# Changes to a minibinder against a Gimesia GIY-YIG protein

The target was a GIY-YIG domain-containing protein from Gimesia.

Target sequence: MVESRKIEVTALDVKEDDAADNPTEWFVYILRCADNSLYTGITTDLNRRCEQHNAGTASRYTRSRLPVTMVYHEIQATRNVALKRELEIKAMSRKVKEELIESVK

Starting minibinder: QNEAEEELAMNVISDIVFNELAPRYARGEIDEEEAEAELEALLSGEENRYRRRKWNVFLRLFPDRSPAELRSLLIEGMKEYVAAQQ

Modelled complex:
């Protein structure tokens, strides 16, 4: 099979502005718990999620370690990127997580 | 709303992996193979319709990956998470 021929392109003709999909913002975040442990999570609303954690309705892990403080967050463009980033942050050593937290102070 | 369902599904799946399976794996109560089998069972069990529904939402969020690929990704994340706690 021969490869597709390259398409002629003019410098003036294309707006790449796709009709916006509903661009939900996804955040990956780190909480510091009362026992100084760190919890990594994902949300579309940082304030609501932090309130859910402190209300004891979010996760069994944080419920036994209240109160929690949001010490880090990142915005991600898509769910796929957010999932991968959450897993990456969860797999960081404590030292690396602390370095990440300090980098945004 | 649809965003709330999507977030809930991701959190429920993450909770199963990191709050239920990871501690048992870390204590040596299950190995990697057992953890993956338990994840599959927890997500497909008749008695856990709620989790099965959340898993189905989770799968639809990542249509470019098969269910097996997603389970493998989650179990690898669990292993790395546990190793990082050491």

All structures and binding outcomes here were predicted by a model, and none was measured.

## Candidate 1: F18→Y

Binder F18, in helix 1, rested against target L87 and K90. Changing it to tyrosine was expected to hurt badly, and the starting sequence remained the working design. The model could not place this candidate reliably. The added hydroxyl may have been hard to accommodate against a leucine and the hydrocarbon stem of a lysine.

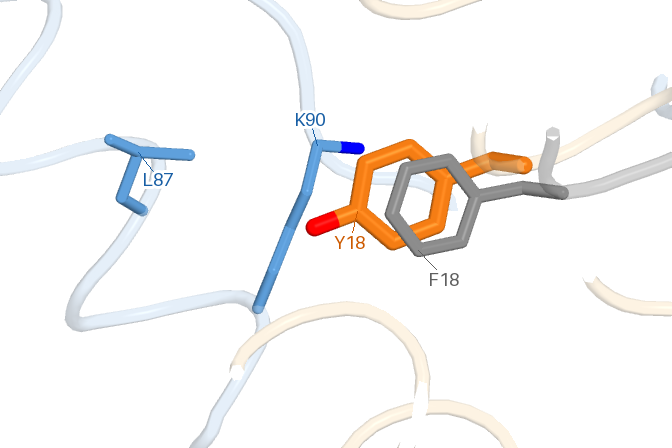
F18→Y beside target L87 and K90, with the old side chain gray, the new one orange and target residues blue. Here and below, any dashes link polar atoms that lie close in one sampled model; the text goes by what most predictions agree on, which may be fewer bonds.

## Candidate 2: E7→D

In helix 1, binder E7 touched target W26, hydrogen-bonded to T43 and T44, and formed a salt bridge with R48. With aspartate, binding was less likely by the model, so E7 stayed. D7 kept those polar partners and added target R49, while binder N11 and D15 gained hydrogen bonds. However, packing against target W26 and T24 was lost, suggesting that the shorter side chain drew the helix away from them.

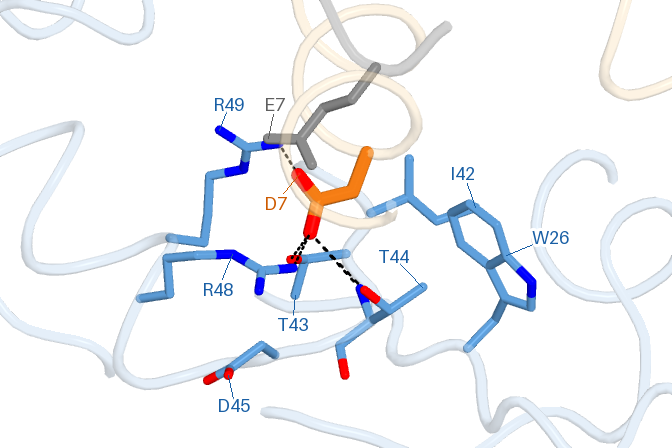
E7→D among target W26, T43, T44, R48 and R49.

## Candidate 3: A4→E/Y50→F

Neither binder A4 in helix 1 nor Y50 in helix 3 had a consistent target contact. Together the changes were expected to help, and both entered the working design. E4 formed a salt bridge with target R48, while F50 remained off the interface. The charge pair was the more obvious explanation, but neither change was tried alone.

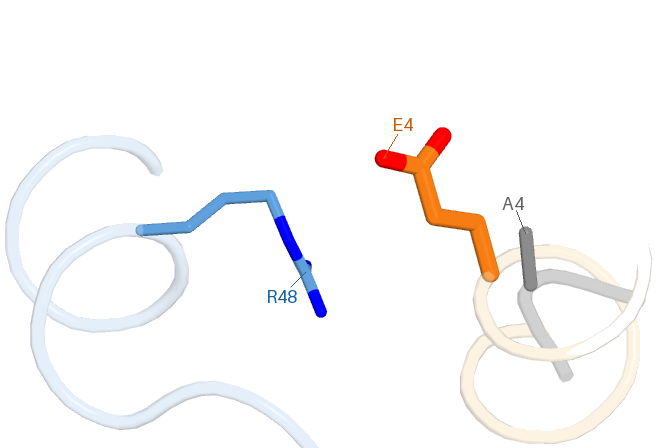
A4→E beside target R48.

## Candidate 4: E6→R

Binder E6, in helix 1, lay against target W26. The model made the arginine candidate far less likely to bind, and it was dropped. R6 still touched W26 but brought a positive charge close to target R79, probably causing repulsion.

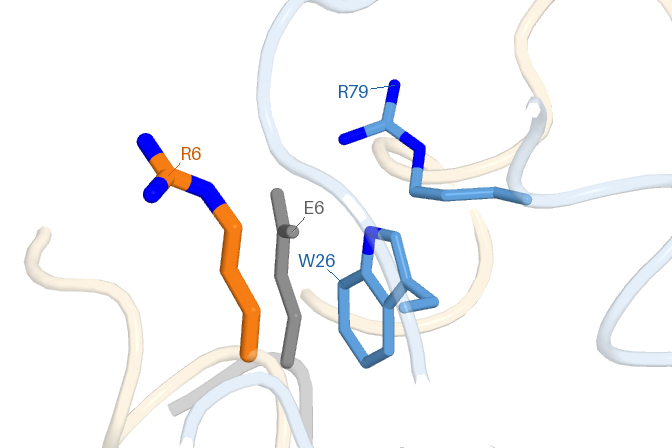
E6→R with target W26 and R79.

## Candidate 5: M10→L/E80→N

Binder M10, in helix 1, nestled among target W26, I42 and L83, while binder E80, in helix 4, only grazed target A91. The pair was expected to hurt and was not kept. L10 reached only W26, and binder F58 and L73 lost contact with target L83, although new contacts formed with target R79 and Y61. Branched leucine may have lacked methionine's reach, but its effect could not be separated from that of E80→N.

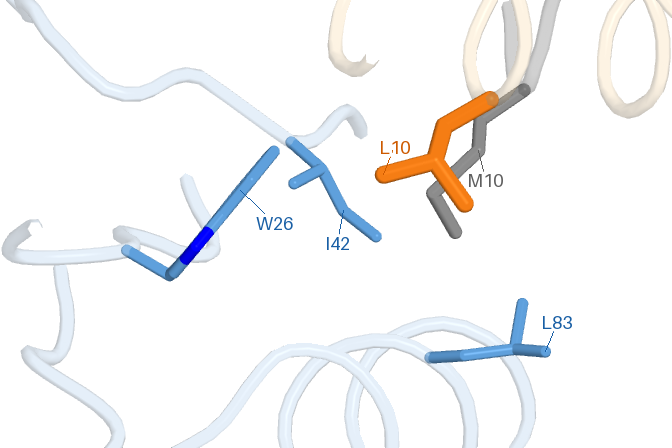
M10→L with target W26, I42 and L83.

## Candidate 6: E6→Q/D15→L

These changes removed acids from binder helix 1, where E6 touched target W26 and D15 brushed target Y39, A58 and S59. By the model, binding became much less likely, so both acids stayed. Q6 still met W26, but L15 found no lasting partner. The binder shifted, losing its E7 salt bridge to target R49 and its S14 hydrogen bond to target E86. Either change could have been responsible.

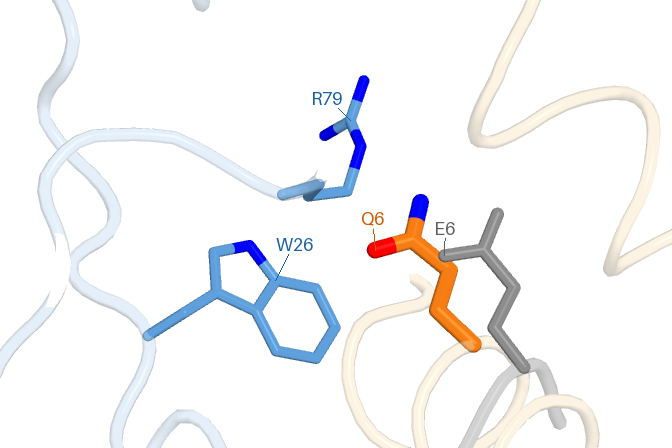
E6→Q near target W26 and R79.

## Candidate 7: Y25→F

Binder Y25, in helix 1, made no regular contact with the target. Removing its hydroxyl was expected to make little difference, and the working design kept tyrosine. F25 also stayed clear of the target, which probably explained the tolerance, although binder F58 lost contact with target L83.

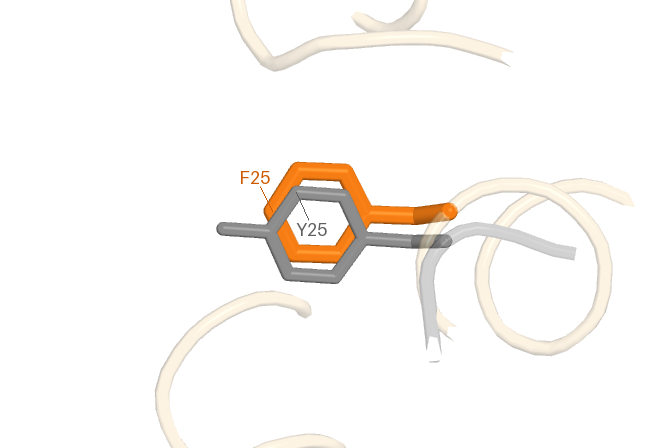
Y25→F, with no target residue near enough to draw.

## Candidate 8: F58→L

Binder F58, in helix 3, leaned on target L83. Leucine was expected to hurt severely and was rejected. No dependable pose emerged. Since the previous candidate had lost the same contact at no clear cost, the ring may have mattered more for supporting the binder's own fold.

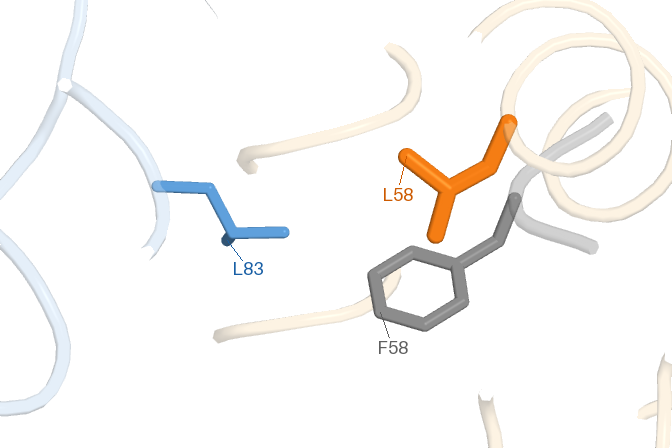
F58→L beside target L83.

## Candidate 9: R53→K

In helix 3, binder R53 had no persistent target partner. The lysine candidate was about as likely to bind, by the model, and was not adopted. K53 had no partner either, and keeping a positive charge outside the interface presumably disturbed little.

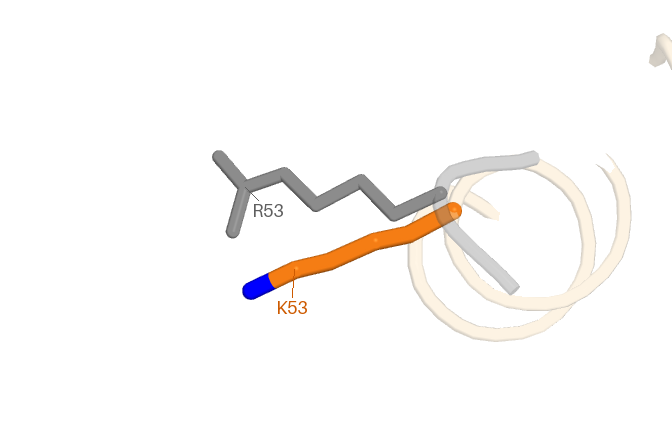
R53→K, with no target residue within drawing range.

## Candidate 10: E7→A/E20→Y

Binder E7 touched target W26, hydrogen-bonded to T43 and T44, and by now paired with both R48 and R49. Binder E20, further along helix 1, had no stable target contact. These changes were expected to hurt greatly, and neither was kept. The model could not settle on a binding arrangement. Alanine's inability to supply E7's polar interactions was the likely cause, though E20→Y could have contributed.

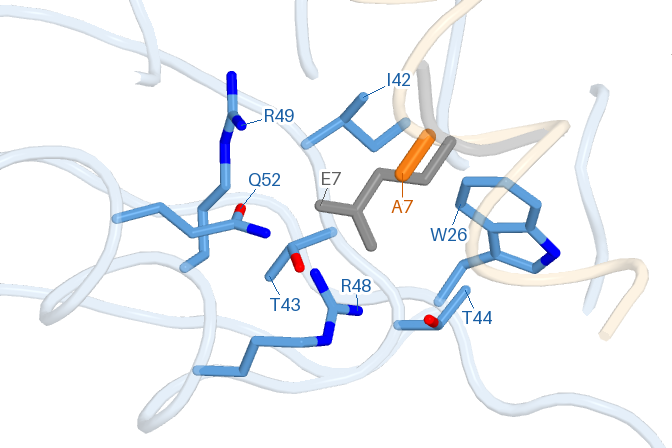
E7→A laid onto the earlier design's pose, near target W26, T43, T44, R48 and R49.

## Candidate 11: S14→A

Binder S14, in helix 1, hydrogen-bonded to target E86. Alanine left the binder far less likely to bind, by the model, so serine stayed. The predicted pose was uncertain. Because only a hydroxyl had been removed, its bond to the target's carboxylate seemed important for positioning the helix.

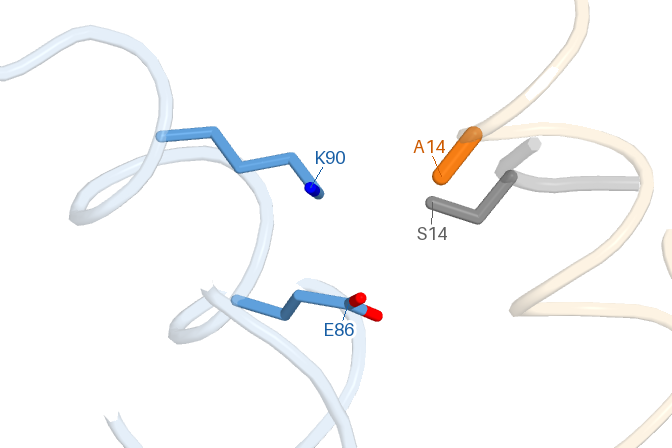
S14→A near target E86 and K90.

## Candidate 12: A84→Y

Near the end of helix 4, binder A84 sat against target A91. Tyrosine was expected to hurt a great deal and was discarded. Y84 only skimmed target A91, M92 and S93, suggesting that the ring could not fit where a methyl group had.

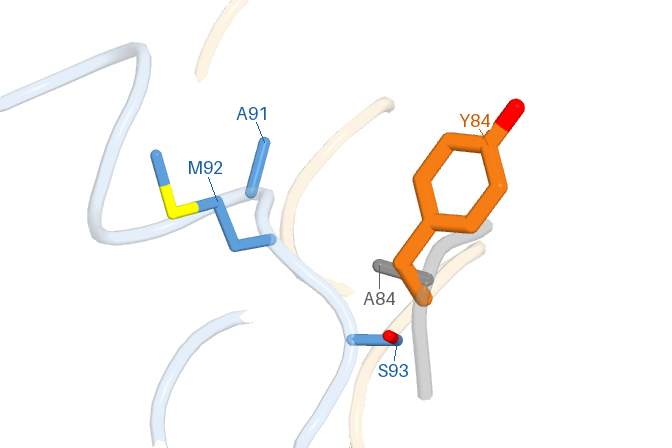
A84→Y with target A91, M92 and S93.

## Candidate 13: F62→N

From a binder loop, F62 pressed against target R79, N80 and L83. The model judged binding much less likely with asparagine, and F62 was retained. The candidate had no trustworthy pose. A small polar amide probably could not replace the ring's broad nonpolar surface.

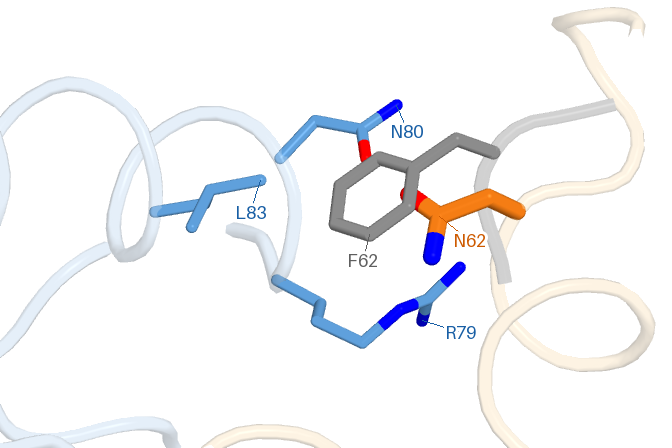
F62→N among target R79, N80 and L83.

## Candidate 14: N19→V

Binder N19, in helix 1, made only glancing contact with target S59 and Y61. Valine was expected to help and joined the working design. V19 settled against target R60 and Y61, probably because a nonpolar side chain better suited the arginine stem and aromatic ring. Binder N11 also gained contact with target R49, and binder D15 a hydrogen bond to target S59, while binder F58 left target L83.

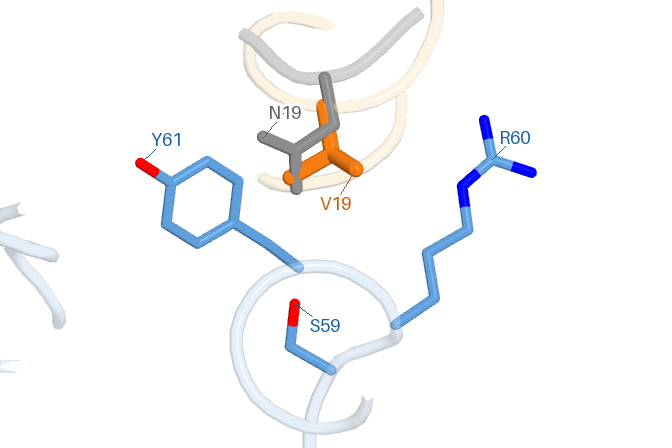
N19→V beside target S59, R60 and Y61.

## Candidate 15: Y81→W

Binder Y81, in helix 4, lay along target K90. By the model, the tryptophan candidate was less likely to bind, and it was set aside. W81 touched the same lysine, so the contacts did not explain the decline.

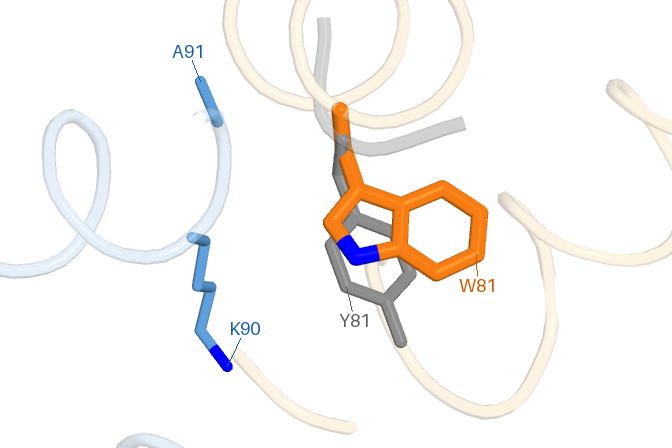
Y81→W near target K90 and A91.

## Candidate 16: V57→L

Binder V57, in helix 3, had no sustained contact with the target. The change to leucine was expected to help and was carried forward. L57 also stayed off the interface, but binder E6 gained a salt bridge with target R79. Altered packing within the binder might have been responsible, though the contacts showed no direct link.

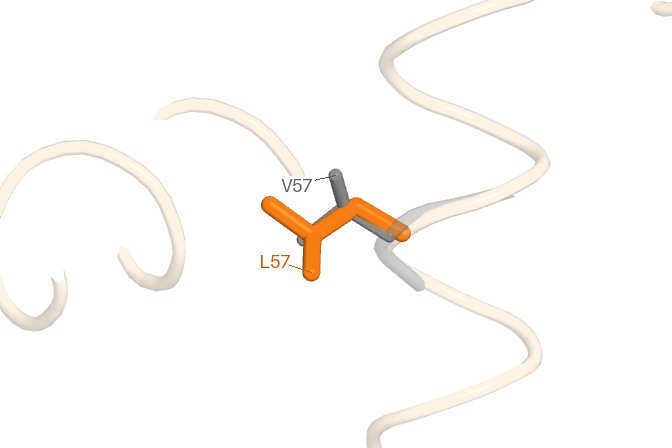
V57→L, with no target residue close enough to show.

## Candidate 17: N11→D/F62→L

Binder N11, in helix 1, hydrogen-bonded to the backbone of target I42 and touched R49, while the binder's loop residue F62 covered target R79, N80 and L83. The combination was expected to hurt heavily, and the working design stood. No convincing pose was found. Aspartate lacked the amide's hydrogen-bond donor and leucine lacked the ring, and either loss could have mattered.

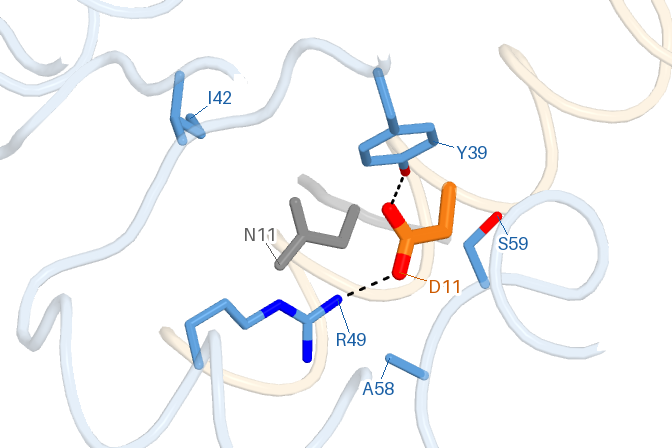
N11→D among target Y39, I42, R49, A58 and S59.

## The design with A4→E/N19→V/Y50→F/V57→L

Candidate 16 was the best overall. By the model, it was far more likely to bind than the starting design, and its interface was predicted with confidence.

Final sequence: QNEEEEELAMNVISDIVFVELAPRYARGEIDEEEAEAELEALLSGEENRFRRRKWNLFLRLFPDRSPAELRSLLIEGMKEYVAAQQ

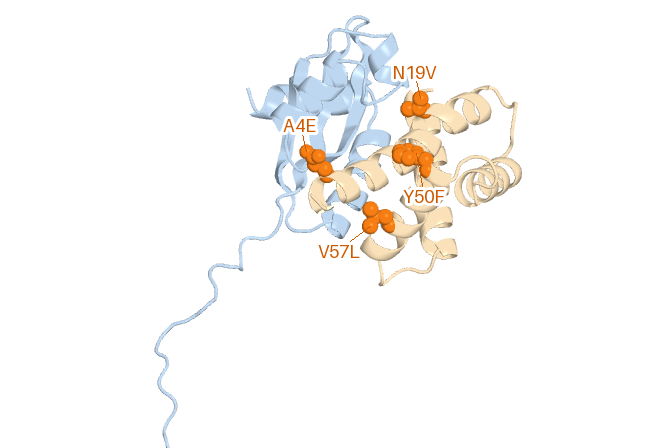
The whole final complex, with the target pale blue, the binder pale orange and side chains differing from the start as orange spheres.

## What the predictions favored against this target

Binder helix 1 carried most of the interface. The predictions favored glutamates facing the target's arginines: binder E4 at R48, E6 at R79, and E7 reaching R48 and R49 while hydrogen-bonding to target T43 and T44. They also favored a hydroxyl at binder position 14 for target E86, and nonpolar valine at 19 against target R60 and Y61. Flexible M10 and hydrogen-bonding N11 and D15 remained in the binder, though they were tested only in paired changes.

Along the target helix spanning R79 to A91, the model preferred phenylalanine at binder positions 18 and 62, tyrosine at 81 and small alanine at 84. Behind the interface, it favored binder L57 and F58.

Changes to avoid, by these predictions, were positive charge near target R79 and, in the binder, shortening E7, removing the S14 hydroxyl, adding a hydroxyl to F18, losing the ring at 58 or 62, and adding bulk at 81 or 84.